Client: How does a small protein grip a surface where a hydrophobic patch lies between acidic loops and a lysine-rich stretch of helix? That is the problem at this site on bacterial 2-amino-4-hydroxy-6-hydroxymethyldihydropteridine pyrophosphokinase.

The target sequence is: MTLVYVALGGNIGDRMANLKAAIAALAPEVTVLERSPVYETDPKYVTDQPRFLNMVLSAETDLGAPALLVVLKSIEKKLGRGPGERNGPRPIDLDIVFFGDEVIDLPDLTVPHPRLAERAFVLRPLADIASARMHPVTGLGVGEMLDALEDDGGLISFQT

The starting minibinder, 63 residues long, is: MTDEERRRIVESRLRNARKYLDQGKLNVAEGYVDLAWDYRGGDPDFERRAEQLEREIAEARAQ

Computed backbone of the complex, before any changes:
């Protein structure tokens, strides 16, 4: 079993229902352990698109990272990413944040994401459940990466 | 991407779908079939193989 962290985001439709459906679709191959609070982009920072809800979860799986990616992509497709389009709106995005302590660099999968340290919408919820976890390349803790961010979009807790 | 590279990708995806179906990992198997459809290139043999896998996955889910 490998401990993994997955980021979820969505900005169209019933955003909370889409997050919940995506989480439910992970079973049985991926067992969710912890879920972060859900965050929304502050309305004053969003100009031309619907506001995202973002969260992170931790999970266990016996899948390798390529097979995990396949599951995540299948969930995205089922929840409304239509066949063949690449730039249309999506109800949900799922991304691998960490896959154990592995550094993965495949043509279609880079883990951790090269710009993780720049992404408040990942780091904020990730820090809620894994503040002390270290980036496997840089050695920086998640909390340290979050603290180093400049103001980048004002995330607020989403009231359910 | 050449036709040969595309066929190799599709073949690998269908093989993985079969592998994970045999392990009872039905979400993974379905995911590999879905990805194979993205690169099929209109190959009628591929369509037959993918549809057979989809039927077997559906049958396994029903049990």

Consultant: It has to cover the nonpolar side chains while accommodating opposite charges on either side. All structures and binding outcomes we discuss are computed predictions, not measurements. Each mutant is compared with the baseline, the best design up to that point.

Client: Binder Tyr32, in helix 2, rests against target Val70. Should Y32F be considered a gain-of-binding mutant?

Consultant: No, it is predicted to lose a great deal of binding. Phenylalanine still meets Val70. The missing hydroxyl presumably matters, but the contacts do not show why.

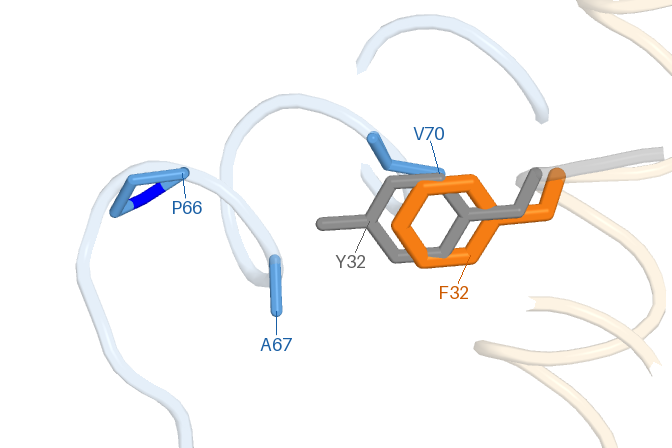
Y32F near target Pro66, Ala67 and Val70, with the old side chain gray, the new one orange and target residues blue. These views use one predicted model apiece and draw its polar contacts as dashes; the text counts only contacts that most of the models share.

Client: Binder Asn27, early in helix 2, hydrogen-bonds to target Glu29 and the backbone of target Ala27. Is N27K a stronger binder than the baseline?

Consultant: No, it is predicted to be weaker. Lysine keeps the backbone bond to Glu29 and reaches target Ala25 and Val71, but loses asparagine's side-chain bonds. The short amide probably fits this loop better.

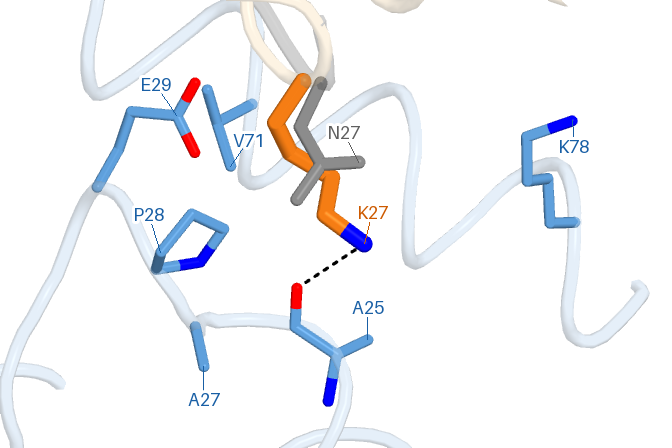
N27K with target Ala25, Ala27, Glu29 and Val71.

Client: Binder Ile9, in helix 1, has no steady target contact, while Asp38, in helix 2, forms a salt bridge with target Lys77. How does I9L+D38E bind compared with the baseline?

Consultant: More tightly, by prediction, so it becomes the baseline. Leu9 stays off the target and Glu38 keeps the bridge. Longer reach or better helix formation could help, but neither substitution can be credited alone.

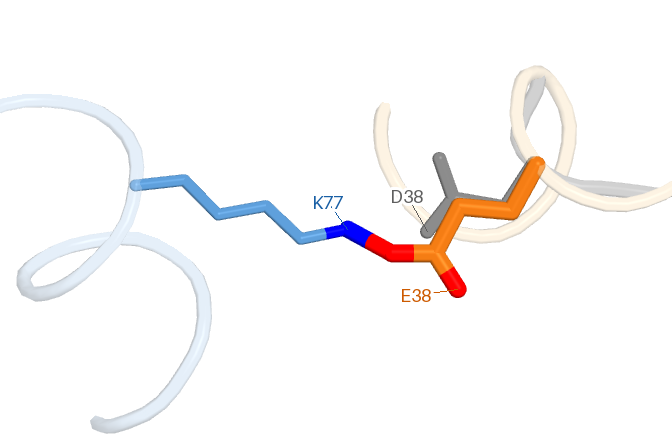
D38E beside target Lys77.

Client: Lys25, in a binder loop, lies against target Glu29 and pairs with target Asp62. Does K25E count as a gain of binding?

Consultant: No, the predicted loss is large, and the mutant has no reliable placement on the target. Putting a carboxylate beside these acidic residues likely turns attraction into repulsion.

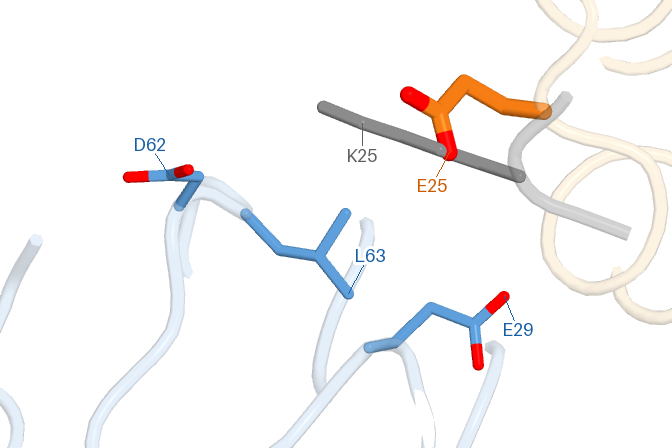
K25E with target Glu29, Asp62 and Leu63.

Client: K25N+N27L replaces both that lysine and the binder asparagine that hydrogen-bonds to target Ala25, Ala27 and Glu29. Is this mutant stronger?

Consultant: No, it is expected to be far weaker, with no dependable bound arrangement. Losing both the positive charge and the amide at position 27 plausibly releases the acidic loops, though their shares cannot be separated.

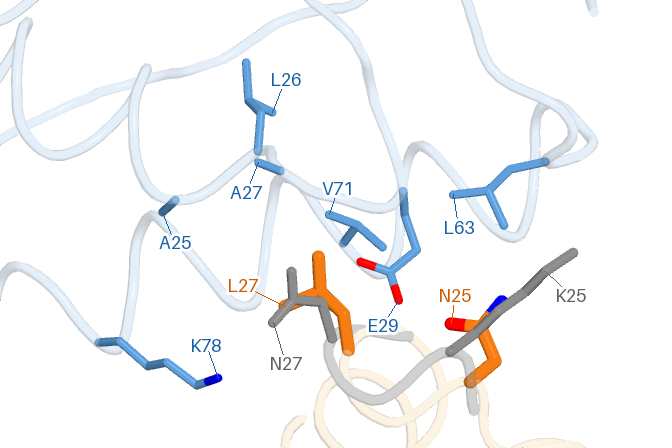
K25N+N27L with target Ala25, Ala27, Glu29 and Leu63.

Client: Binder Tyr32 and Leu35, both in helix 2, touch target Val70. Describe how Y32V+L35M binds relative to the baseline.

Consultant: Its modelled binding is much weaker. Met35 still contacts Val70, but Val32 only grazes it, and hydrogen bonds to target Ala25 and Ser74 disappear. Together with Y32F, this suggests a need for tyrosine itself, although methionine may contribute to the loss.

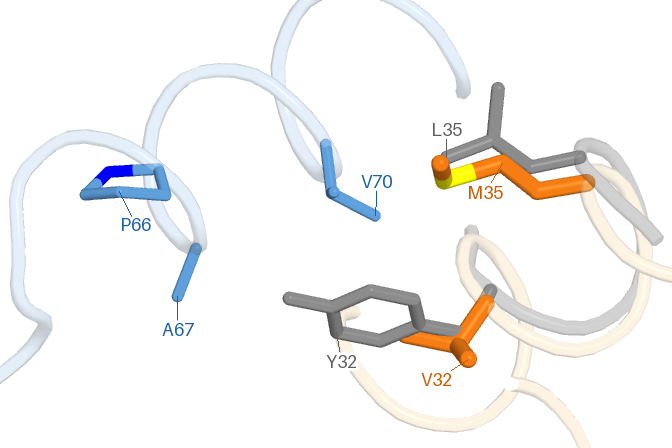
Y32V+L35M near target Pro66, Ala67 and Val70.

Client: Binder Trp37, in helix 2, leans on target Arg86. Is W37I a gain-of-binding mutant?

Consultant: No, the predicted effect is about neutral, and the baseline stays. Isoleucine hardly reaches Arg86, and binder Asp34 loses its salt bridge to target Arg81. Both contacts appear dispensable.

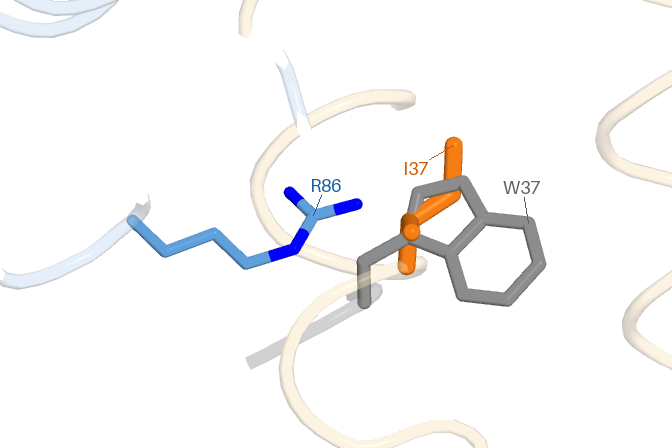
W37I beside target Arg86.

Client: Binder Tyr20, in helix 1, just brushes target Ala67, and Glu30, in helix 2, pairs with target Lys78. Is Y20L+E30Y stronger than the baseline?

Consultant: No, far weaker in the prediction, and how it would sit is uncertain. Removing the acid that faces Lys78 is a plausible cause, but the substitution at position 20 could also matter.

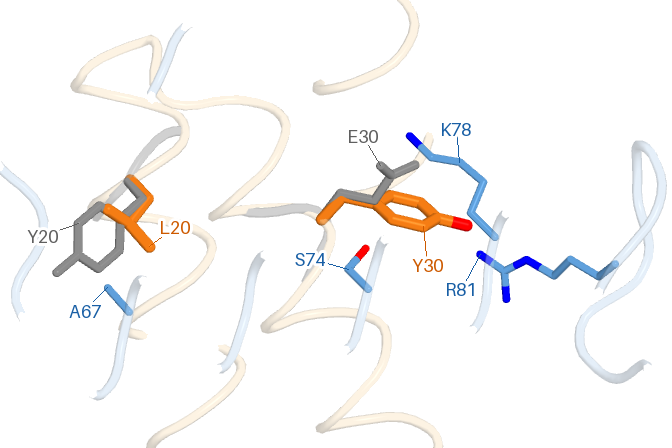
Y20L+E30Y laid onto the earlier design's pose, with target Ala67, Ser74, Lys78 and Arg81.

Client: Binder Glu54, in helix 3, makes a salt bridge with target Arg86. How does E54Q compare?

Consultant: It is expected to bind much as the baseline does, and is not kept. Glutamine has no lasting target contact. Binder Asp34 also loses its links to target Ser74 and Arg81, while binder Tyr20 settles against target Ala67. The Arg86 bridge probably adds little, as is common for ion pairs exposed to water.

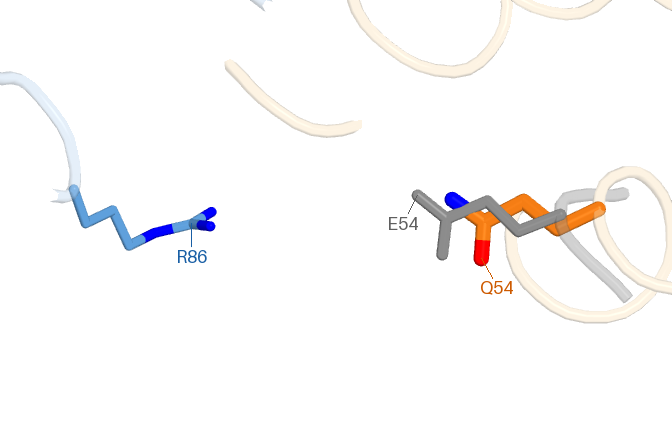
E54Q beside target Arg86.

Client: K25Y+E54D alters the binder's salt-bridge partners for target Asp62 and Arg86. Should it be considered a gain?

Consultant: No, it loses predicted binding. Tyr25 lies against target Glu29 and Leu63 without bridging to Asp62, and Asp54 makes no steady contact. Since E54Q is tolerated, the lost positive charge is the likelier cause.

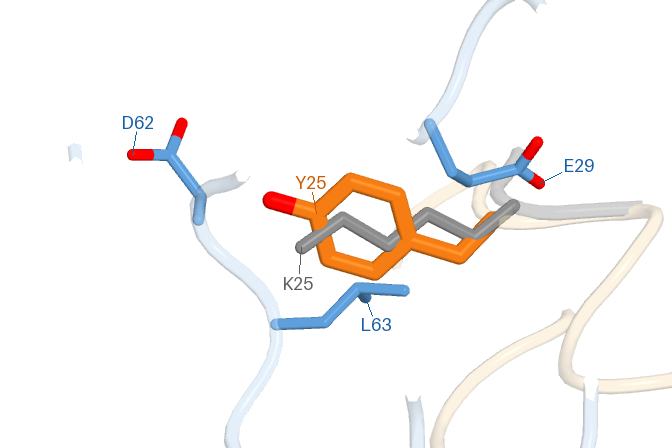
K25Y with target Glu29, Asp62 and Leu63.

Client: Binder Lys25 pairs with target Asp62, and binder Glu30 with target Lys78. Is K25R+E30R a stronger binder?

Consultant: No, it is computed to be far weaker. Arg25 bridges to target Glu29 and Asp62, but Arg30 gives up Lys78 and sits near the like charge of target Arg86. The binder's backbone bonds to Glu29 also vanish. The charge reversal is a reasonable suspect, though the bulkier Arg25 may disturb the loop.

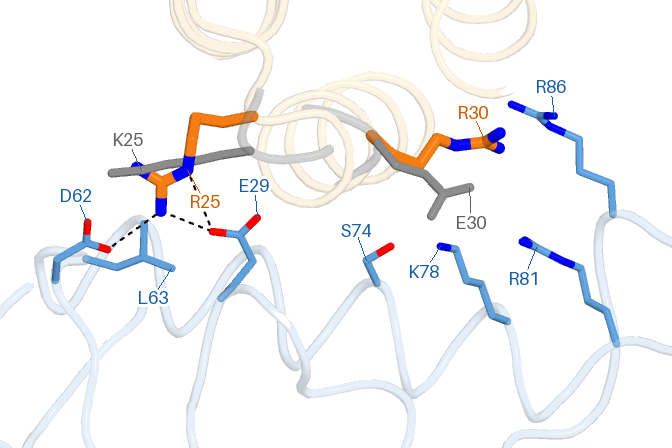
K25R+E30R with target Glu29, Asp62, Lys78 and Arg86.

Client: Binder Asp34, in helix 2, hydrogen-bonds to target Ser74 and pairs with target Arg81. Describe how D34E binds.

Consultant: It is predicted to bind more tightly and becomes the baseline, retaining I9L+D38E. Glu34 keeps both partners and adds a salt bridge to target Lys78. The extra methylene probably carries the charge farther into this basic patch.

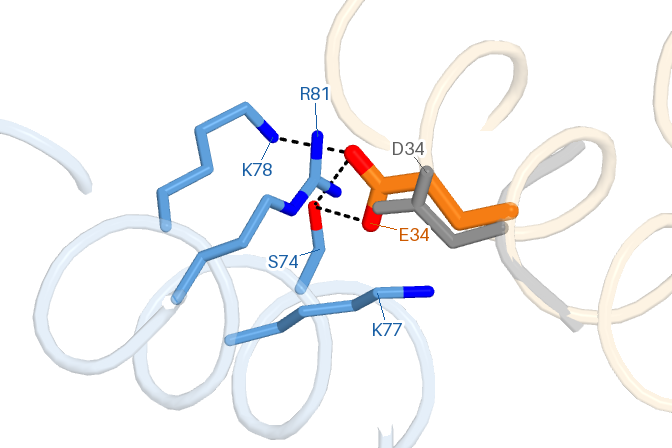
D34E with target Ser74, Lys77, Lys78 and Arg81.

Client: The amide of binder Asn27 still bonds to target Glu29 and the Ala27 backbone. Is N27D a gain-of-binding mutant?

Consultant: No, predicted binding falls sharply. Aspartate loses those hydrogen bonds and puts a negative charge beside Glu29, while binder Glu34 loses target Lys78. The shape is nearly unchanged, so the likely trouble is exchanging a hydrogen-bond donor for a repelled acid.

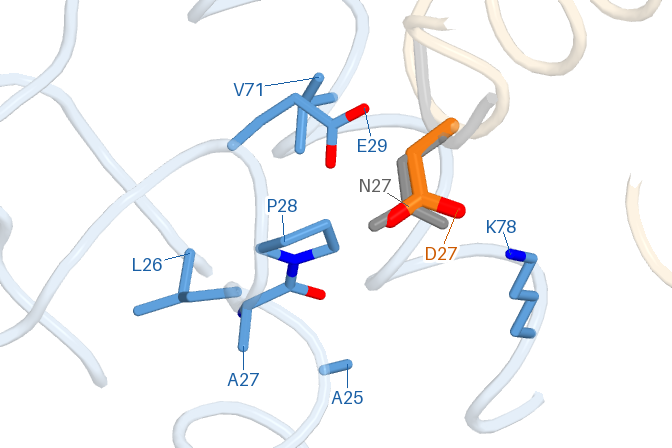
N27D with target Ala27, Glu29 and Lys78.

Client: N27V puts a small nonpolar side chain in place of that same hydrogen-bonding amide. Is it stronger than the baseline?

Consultant: No, it is modelled as far weaker. Valine touches target Glu29 and Val71 and keeps the backbone bond, but its side chain cannot hydrogen-bond. Packing against target Leu63 and the bridge from binder Glu34 to target Lys78 also go. Nonpolar contact apparently cannot replace the amide.

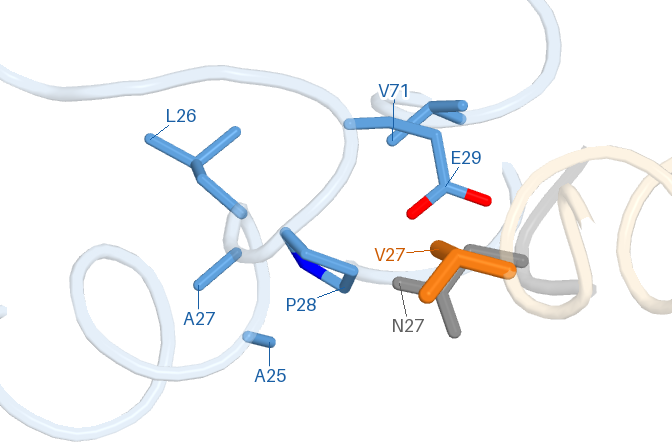
N27V with target Ala27, Glu29 and Val71.

Client: Binder Val28, in helix 2, nestles among target Glu29, Leu63 and Val71. How does V28E bind by comparison?

Consultant: Much more weakly, according to the prediction, which yields no trustworthy complex. A carboxylate here would probably have to shed water against hydrophobic side chains while also approaching another acid.

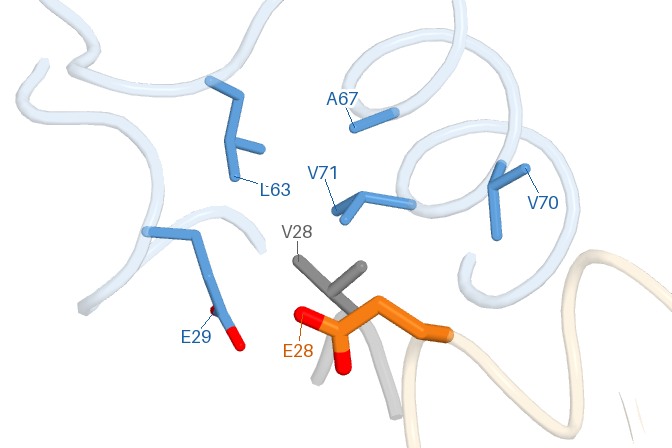
V28E with target Glu29, Leu63, Val70 and Val71.

Client: Binder Arg13, in helix 1, has no persistent contact with the target. Should R13Y be considered a gain?

Consultant: Yes, it gains predicted binding and is carried forward. Tyr13 has no steady target contact either, so the interface does not explain the result. An effect on the binder's own fold is possible.

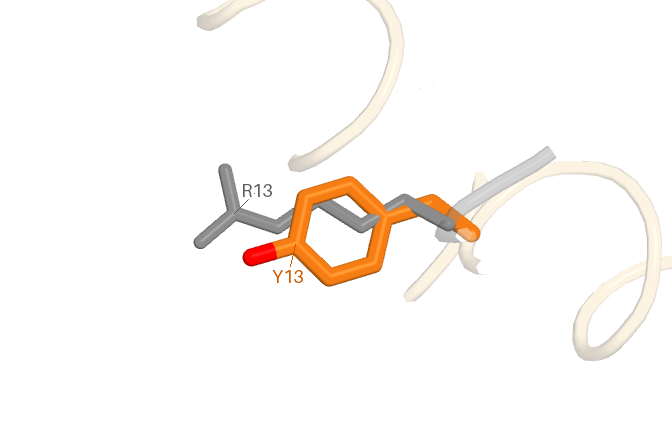
R13Y, with no target residue close enough to be drawn.

Client: Which design is best overall?

Consultant: The one carrying I9L+R13Y+D34E+D38E. Its predicted binding is far better than the starting design's, and its interface is modelled with confidence.

Its sequence is: MTDEERRRLVESYLRNARKYLDQGKLNVAEGYVELAWEYRGGDPDFERRAEQLEREIAEARAQ

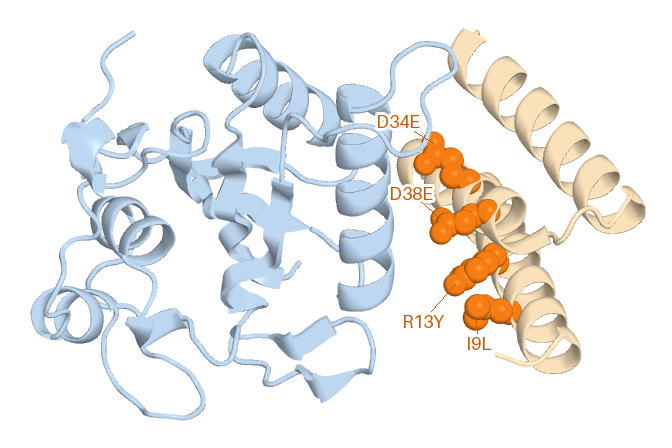
The whole final complex, with the target pale blue, the binder pale orange and side chains that differ from the start as orange spheres.

Client: What does this target want from a binder?

Consultant: The predictions favor a binder that matches each zone of the site, mainly through helix 2 and the loop before it. Facing the acidic loops, they favor a positive Lys25 for target Asp62, and a neutral Asn27 that hydrogen-bonds to target Ala27 and Glu29. The binder backbone at positions 26 and 27 also holds Glu29.

Over the hydrophobic patch, they favor a small nonpolar Val28 against target Leu63 and Val71, with binder Tyr32 and Leu35 covering target Val70. Along the basic stretch, they favor glutamates at binder positions 30 and 34 for target Lys78, and at 38 for target Lys77. The evidence for the longer acid is cleanest at position 34.

The things to avoid are acids at binder positions 25, 27 and 28, replacing the Asn27 amide, and removing the Tyr32 hydroxyl. Giving up Glu30 also looks costly, although that evidence comes from paired substitutions. Binder positions 37 and 54, near target Arg86, appear more forgiving. Away from the interface, Tyr13 is favored for reasons the contacts leave open.